The starting design was a 92-residue helical minibinder, modelled against a bacterial HicB family protein.

Target sequence: MDKRQTAVQTDKYTYRVSYSEDDKEYVGLCAEFPSLSWLDASRDKAFAGIQTLVSEVVEDMRNTGEDIPEPLSLKKYSGKFMVHIPP

Starting binder sequence: HNFNLSEEDKILFIRIARRYLYFHASSKYQQKIQEAIKNGDFEAVLELFVENAKKFGLREIVFELIEQLRKIGGEKFKEVIEYLEEVLKELQ

Predicted complex (target, then binder):
């Protein structure tokens, strides 16, 4: 197997950040891991934090032998637009 | 109560549990759980998770953690699973 073709790359996962009025903080989320969140008063830190957390979770799952979710994203390249179709 | 876990089993517990620890957690809980994990404090991680699960009614998350502990850990986590099953009953 080619070592340059690693398994799942977490930078291809679907991340989002939104402000929570209830928490008075930004909430980072990942579509492939709906049970995870990362809160921060800074939007940029919430976005970075959820990515770091997902990376740690994937590493744990590799160590336990668990199946790692495939990225939900779909890319269609036509030269005019890209289409993302989450399941 | 003593869960009779080796240090290796405590590390395995964290690896199984991590993805369940951060479901819509407050930033105060998030900070406490991060510190407990950094210190390798299994009992603190477990009690913080249970406190958070009871506070927010995280029944499905507790159920999923039990199932993964059983699947991956086998008999190692019997006492932890029994404890979490009591927590699950309280979430009904």

Every structure and outcome described here was computed, and none has been tested in the laboratory.

The binder's first helix lay against a target helix. Binder Arg15 packed on target Asp60 and Asn63, and Arg18 on target Glu56, Val57 and Asp60, with both arginines forming salt bridges to Asp60. Binder Arg19 lay against target Val57 and Met61, hydrogen-bonded to the backbone of target Ser35 and paired with target Glu66. In the loop that followed, binder Tyr22 and Phe23 made backbone hydrogen bonds with target Ser37 and Ser35, respectively, while the tyrosine ring rested on target Trp38 and Leu53.

From the binder's second helix, Ser27 hydrogen-bonded to target Glu25, Gln30 and Gln34 leaned on target Trp38, and Gln30 also bonded to the backbone of target Leu39. From the fourth helix, Gln68 hydrogen-bonded to target Glu66, and Ile72 packed on target Thr64 and Glu66.

Each candidate was made from the best design up to that point, called the parent, and compared with it. All edits were to the binder.

## Candidate 1: position 68

The edit p.Gln68Glu was predicted to be strongly deleterious. In the parent, Gln68 in the fourth helix hydrogen-bonded to target Glu66, but the candidate could not be placed reliably on the target. Glutamate has nearly the shape of glutamine, yet it cannot normally donate a hydrogen bond, and it probably brought two negative charges together. The starting design remained the parent.

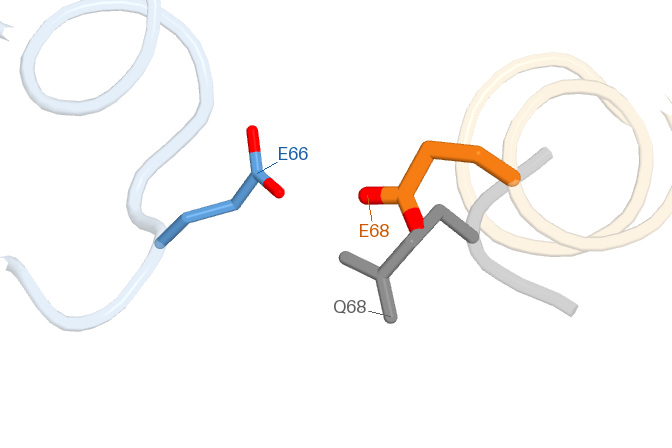
The p.Gln68Glu edit beside target Glu66, with the old side chain in gray, the new one in orange and target residues in blue. Dashes in these pictures mark polar contacts in a single prediction; the text counts only contacts that most of the models share.

## Candidate 2: position 19

With p.Arg19Glu, the binder was predicted to bind far more weakly. Arg19 had reached from the first helix to target Ser35, Val57, Met61 and Glu66, and no dependable binding arrangement emerged once it was replaced. A likely explanation was again repulsion, since an acid now occupied a position that had faced target Glu66. The edit was discarded.

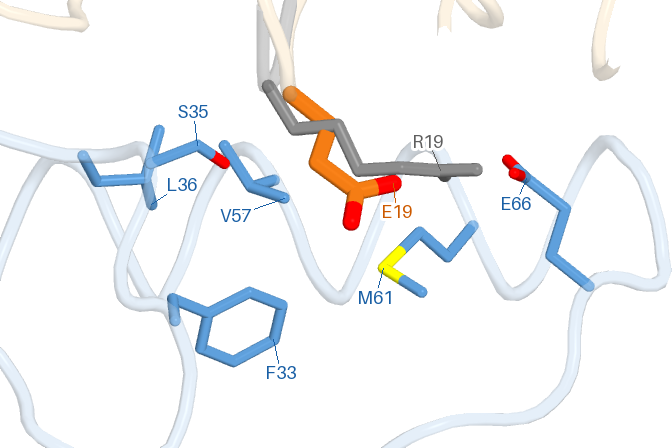
The p.Arg19Glu edit with target Ser35, Val57, Met61 and Glu66 among the surrounding residues.

## Candidate 3: positions 18 and 27

The pair p.Arg18Phe/p.Ser27Asn was far inferior by the score. Arg18 had combined packing along the target helix with a salt bridge to target Asp60, and Ser27 had hydrogen-bonded to target Glu25. Phenylalanine offers nothing to a carboxylate, while asparagine is larger than serine and presents its polar atoms differently. Either change could have mattered, and the candidate's placement was too uncertain to tell. Neither was kept.

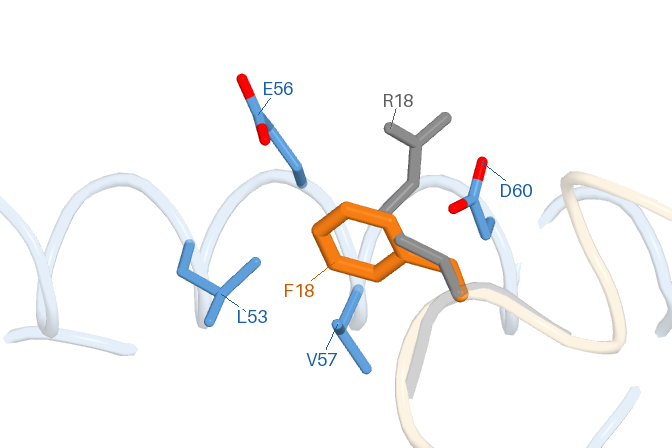
The p.Arg18Phe edit, laid onto the parent's pose, near target Leu53, Glu56, Val57 and Asp60.

## Candidate 4: positions 19 and 34

Combining p.Arg19Ile/p.Gln34Trp was computed to be highly unfavorable, and it left no trustworthy picture of the complex. Isoleucine might have suited the nonpolar target residues Val57 and Met61, but it could not replace the polar bond from Arg19 to target Glu66. In the second helix, tryptophan added considerable bulk where Gln34 had rested on target Trp38. The two effects could not be separated, and the parent was unchanged.

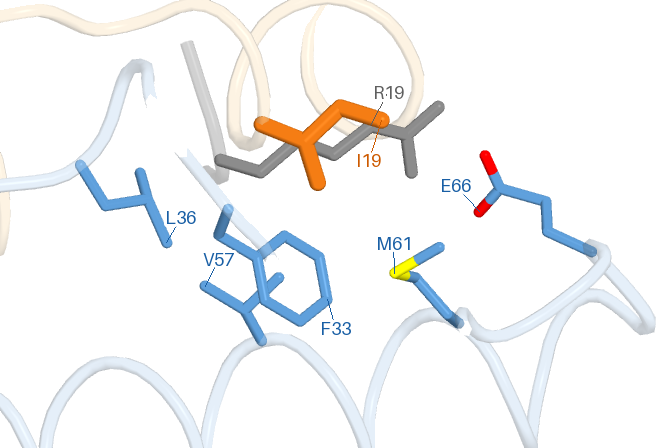
The p.Arg19Ile edit with target Phe33, Leu36, Val57, Met61 and Glu66.

## Candidate 5: positions 16 and 18

The edits p.Ile16Asn/p.Arg18Gln were predicted to impair binding severely. Ile16 had only grazed target Thr64, whereas Arg18 had lain across target Glu56, Val57 and Asp60. Glutamine removed the charge that paired with Asp60, a plausible cause. However, asparagine is a poor helix former and may have unsettled the first helix as well. The model offered no convincing pose to decide between these readings, and both edits were dropped.

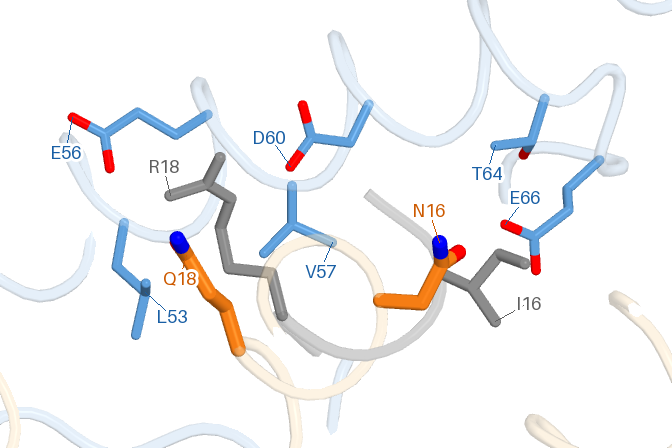
The p.Ile16Asn/p.Arg18Gln edits with target Leu53, Glu56, Val57, Asp60, Thr64 and Glu66.

## Candidate 6: position 22

The single edit p.Tyr22Asp made the design much inferior by the score, with no well-defined position on the target. In the parent, this loop residue bonded to target Ser37 and set its ring against target Trp38 and Leu53. Aspartate has the same backbone atoms, but its short, charged side chain is a poor match for a nonpolar patch. The loss of that fit probably explained the result, and Tyr22 stayed.

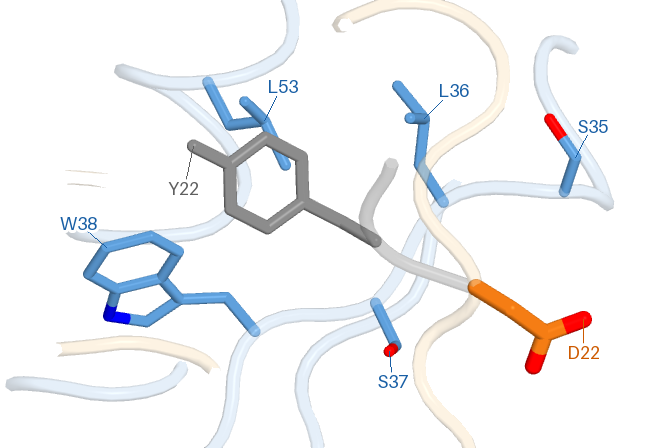
The p.Tyr22Asp edit, laid onto the parent's pose, near target Ser37, Trp38 and Leu53.

## Candidate 7: position 23

The edit p.Phe23Ser was predicted to improve binding. Phe23 had packed on target Ser35 and shared a backbone hydrogen bond with it, whereas Ser23 only brushed target Ser35 and Ser37. The gains appeared elsewhere: binder Arg18 now packed on target Leu53, and binder Gln30 on target Leu39. Removing a large ring from beside a polar target loop may have let the neighboring helices settle more closely. This candidate became the parent.

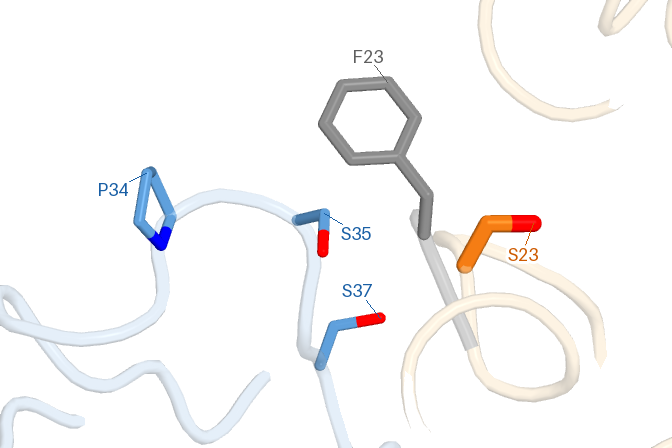
The p.Phe23Ser edit beside target Pro34, Ser35 and Ser37.

## Candidate 8: positions 23 and 24

Together, p.Ser23Pro/p.His24Tyr were predicted to be roughly neutral. Like the serine before it, Pro23 made only glancing contact with target Ser35. His24 had hydrogen-bonded to target Asp23 and Ser37, but Tyr24 found no lasting partner. Binder Tyr22 gained packing on target Leu36, while binder Arg18 lost its packing on target Leu53, Glu56 and Val57. The contacts did not explain why so many losses cost so little. The parent was retained.

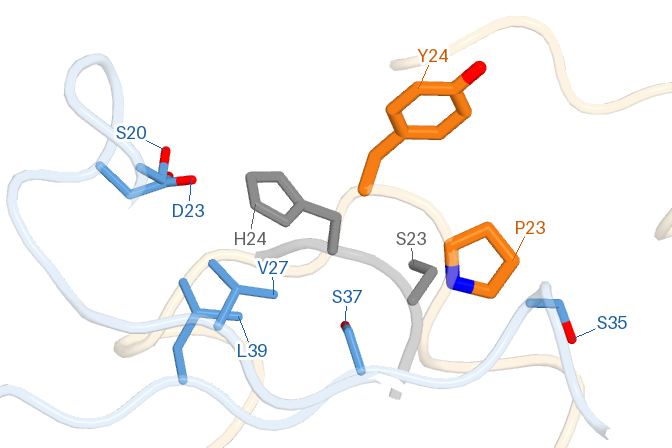
The p.Ser23Pro/p.His24Tyr edits with target Asp23, Ser35, Ser37 and Leu39 among the nearby residues.

## Candidate 9: position 72

The candidate carrying p.Ile72Gln was predicted to bind more weakly. Ile72, in the fourth helix, had packed on target Thr64 and Glu66. Gln72 stayed against Thr64 and formed a hydrogen bond to Glu66, but binder Gln68 lost its own bond to that residue. Binder Arg18 also left target Leu53, and binder Arg19 lost its bond to the backbone of target Ser35. The new hydrogen bond therefore seemed to displace an existing one while giving up nonpolar packing. Isoleucine was kept.

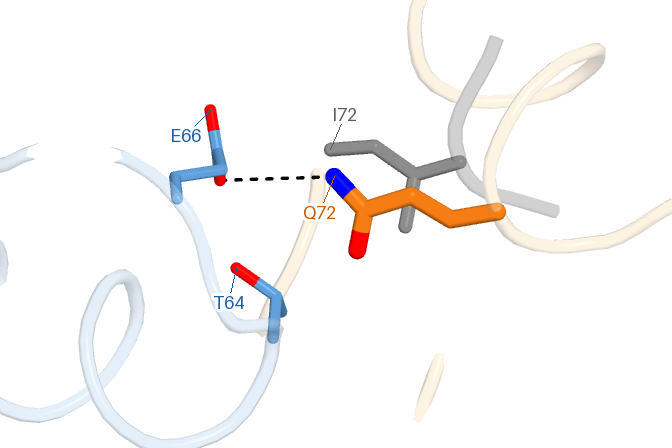
The p.Ile72Gln edit against target Thr64 and Glu66.

## Candidate 10: position 30

The edit p.Gln30Glu left the design about level with its parent by the score. Glu30 reproduced the packing of Gln30 on target Trp38 and Leu39, along with the hydrogen bond to the Leu39 backbone, although binder Arg19 lost its bond to target Ser35. Both glutamine and glutamate have an oxygen that can accept a hydrogen bond from a backbone NH, which probably made them interchangeable here. With no clear gain, the edit was not carried forward.

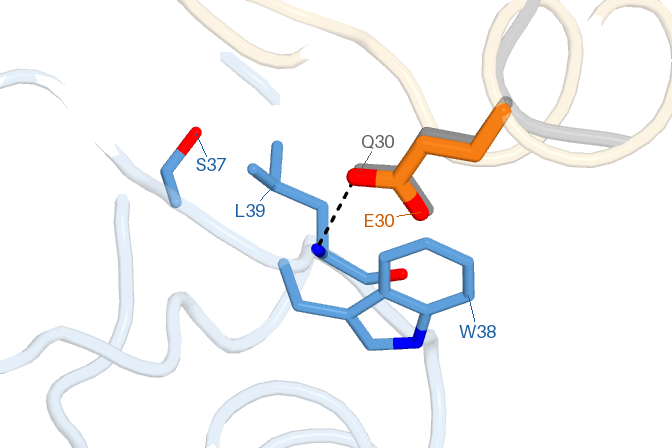
The p.Gln30Glu edit with target Ser37, Trp38 and Leu39.

## Candidate 11: position 22

Introducing p.Tyr22Trp was computed to be very unfavorable. Tryptophan still packed on target Trp38 and Leu53, but the backbone hydrogen bonding to target Ser37 disappeared, as did the distant bond between binder Gln68 and target Glu66. The larger ring probably pushed the loop out of register. Taken with the aspartate result, this suggested that the site needed a ring small enough to let the backbones meet. The parent kept its tyrosine.

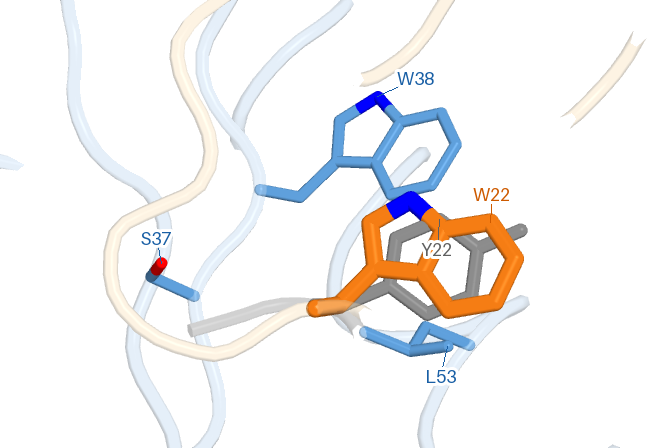
The p.Tyr22Trp edit next to target Ser37, Trp38 and Leu53.

## Candidate 12: positions 24 and 25

The double edit p.His24Arg/p.Ala25Pro was predicted to be beneficial. His24 had hydrogen-bonded to target Asp23 and Ser37; Arg24 gave up the Ser37 bond and formed a salt bridge with Asp23. Ala25 had scarcely reached target Leu39, whereas Pro25 packed on both Ser37 and Leu39. Arginine suits an acidic partner, and proline can stiffen a loop while supplying a small nonpolar surface. Either or both could have produced the gain, and the two were carried forward in the new parent.

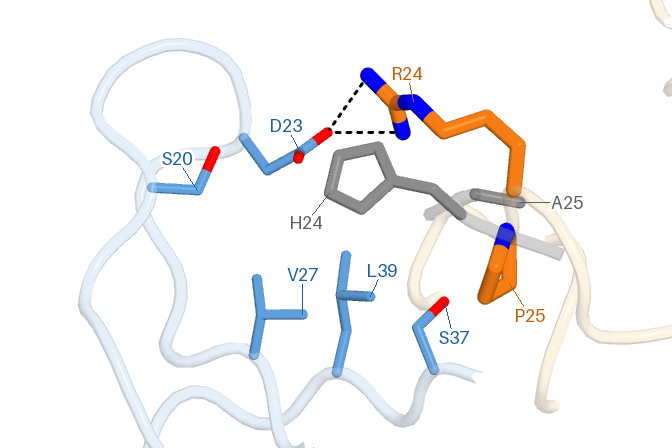
The p.His24Arg/p.Ala25Pro edits with target Asp23, Ser37 and Leu39 among the residues drawn.

## Candidate 13: position 19

With p.Arg19Gln, the design was predicted to bind more tightly. In this parent, Arg19 packed on target Leu36, Val57 and Met61 and formed a salt bridge with target Glu66. Gln19 kept only the Val57 packing and a hydrogen bond to Glu66, and binder Arg18 lost a salt bridge it had acquired with target Glu56.

These contacts did not account for the improvement, though a neutral amide may be easier than a charge to accommodate beside nonpolar residues. Arginine and glutamine can both donate a hydrogen bond to target Glu66, unlike the glutamate and isoleucine tried earlier, so donation may have mattered more than positive charge. This candidate became the parent.

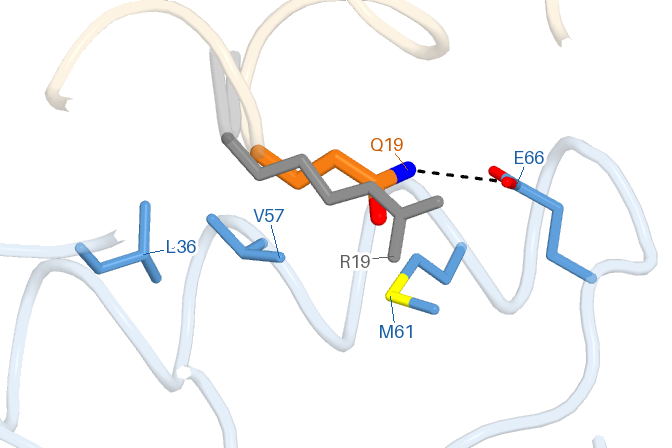
The p.Arg19Gln edit with target Leu36, Val57, Met61 and Glu66.

## Candidate 14: position 23

The edit p.Ser23Ile was computed to make little difference. By this stage Ser23 hydrogen-bonded to the backbone of target Ser35, and isoleucine exchanged that bond for packing on the same residue. Binder Tyr22 lost one of its bonds to target Ser37, and binder Pro25 moved off target Leu39. The new packing may have offset those losses, and the result suggested that a hydroxyl was not essential here. Serine was retained.

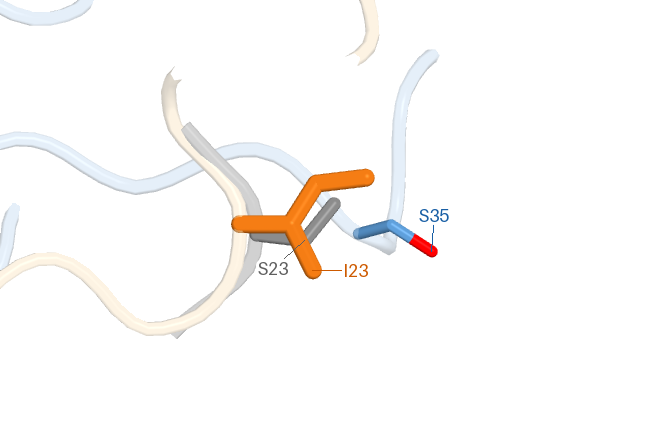
The p.Ser23Ile edit beside target Ser35.

## Candidate 15: position 18

The edit p.Arg18Asn was predicted to impair binding. Asparagine still touched and hydrogen-bonded to target Asp60, but it lost the salt bridge and no longer reached target Glu56 or Val57. Binder Gln19 also lost its packing on target Val57, and binder Ile72 its packing on target Thr64. Arginine apparently served through both its long chain and its charged tip, a reading consistent with the earlier paired edits at this position. It stayed in the parent.

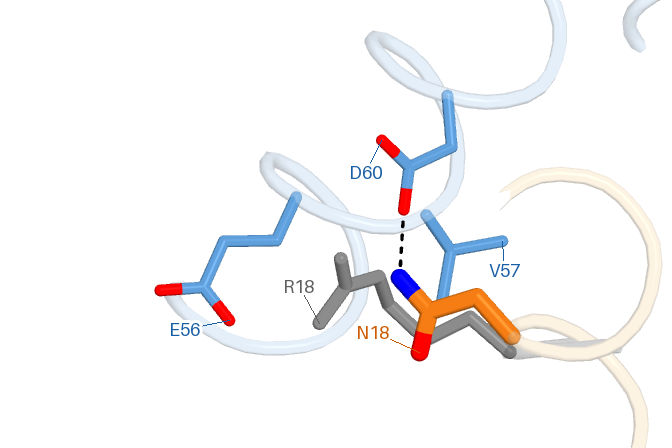
The p.Arg18Asn edit with target Glu56, Val57 and Asp60.

## Candidate 16: position 24

The candidate with p.Arg24Gly was inferior by the score. The salt bridge to target Asp23 vanished, and glycine made only faint contact with target Ser35 and Ile85. Because the earlier tyrosine variant had lost its bond to Asp23 at little cost, the missing interaction may not have been the whole explanation. Glycine probably also made the loop more flexible. The edit was rejected.

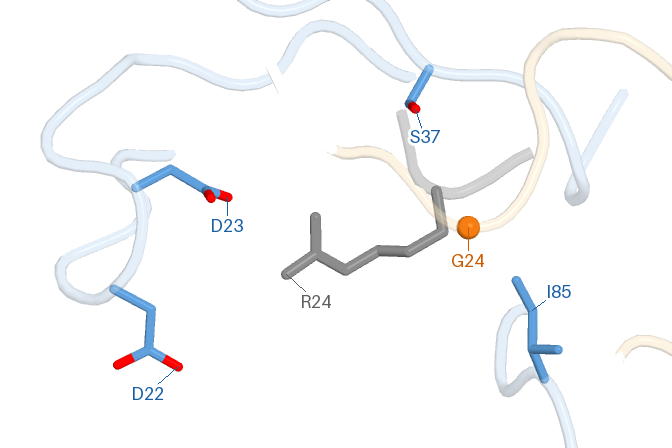
The p.Arg24Gly edit with target Asp22, Asp23, Ser37 and Ile85.

## Candidate 17: positions 23 and 30

The combination p.Ser23Ala/p.Gln30Thr was computed to be unfavorable. Ala23 lost the hydrogen bond to target Ser35 and made only slight contact with that loop. Thr30 still packed on target Trp38 but fell short of target Leu39, losing both the packing and the backbone bond there. Binder Arg18 regained its salt bridge with target Glu56. The tolerance already seen at position 23 made threonine the likelier cause, although this pair could not establish that. Neither edit was adopted.

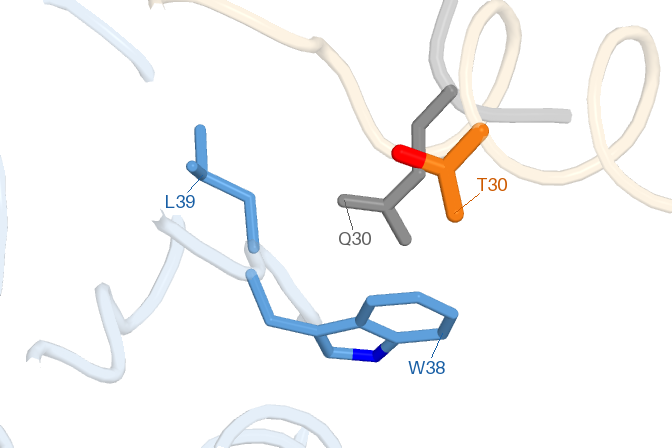
The p.Gln30Thr edit next to target Trp38 and Leu39.

## Candidate 18: position 30

The edit p.Gln30Met was predicted to be deleterious. Methionine preserved the packing on target Trp38 and Leu39 but lacked the hydrogen bond to the Leu39 backbone. This supported a consistent reading of the position: glutamine and glutamate made that bond and fared alike, while the threonine and methionine candidates lacked it and fared worse. The parent was kept.

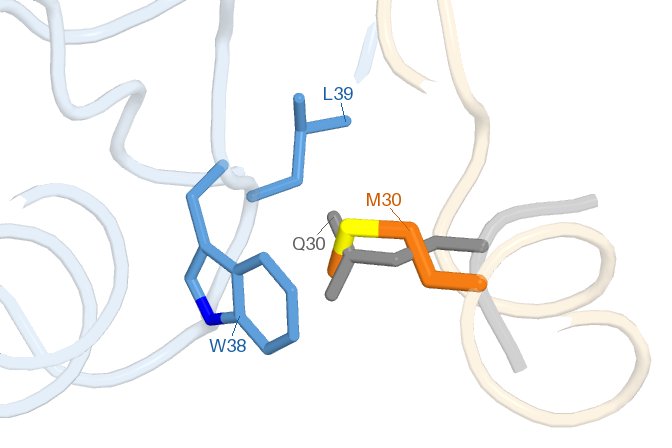
The p.Gln30Met edit against target Trp38 and Leu39.

## The final design

The best design overall was candidate 13, which carried p.Arg19Gln/p.Phe23Ser/p.His24Arg/p.Ala25Pro. It was far superior to the starting design by the score, and its interface was modelled with confidence.

Final binder sequence: HNFNLSEEDKILFIRIARQYLYSRPSSKYQQKIQEAIKNGDFEAVLELFVENAKKFGLREIVFELIEQLRKIGGEKFKEVIEYLEEVLKELQ

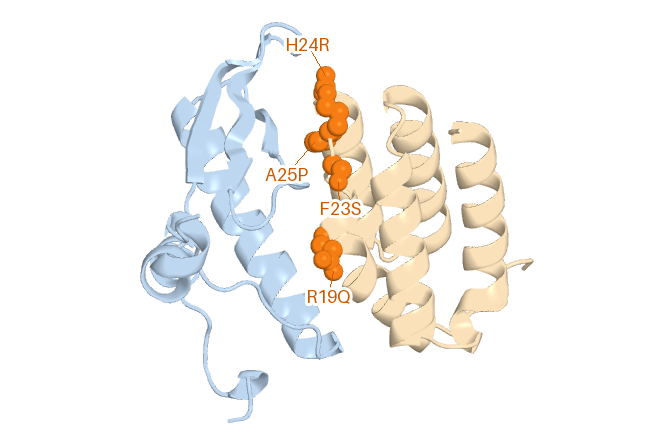
The whole final complex, with the target in pale blue, the binder in pale orange and the side chains that differ from the start as orange spheres.

## What the target wanted from a binder

Along the target helix, the predictions favored a long, positive side chain at binder position 18, with arginine lying over target Glu56 and Val57 and pairing with Asp60. Around target Glu66, they favored hydrogen-bond donors at binder positions 19 and 68, glutamine in both cases, with nonpolar Ile72 packing alongside. Acids at 19 or 68 were strongly disfavored, and glutamine at 72 brought a predicted loss despite its new bond.

In the binder loop, the predictions favored tyrosine at 22, which covered target Trp38 and Leu53 while allowing backbone bonding to target Ser37; both aspartate and tryptophan were changes to avoid. Position 23 was more permissive, with serine preferred to phenylalanine and isoleucine about equal to serine. Arg24, facing target Asp23, and Pro25, resting on target Leu39, were favored as a pair, while glycine at 24 was not.

At binder position 30, the predictions favored glutamine or glutamate, long enough to pack on target Trp38 and able to hydrogen-bond to the backbone of target Leu39. Binder Arg15, Ser27 and Gln34 also remained in the interface, but none was edited alone, so their individual requirements stayed unknown.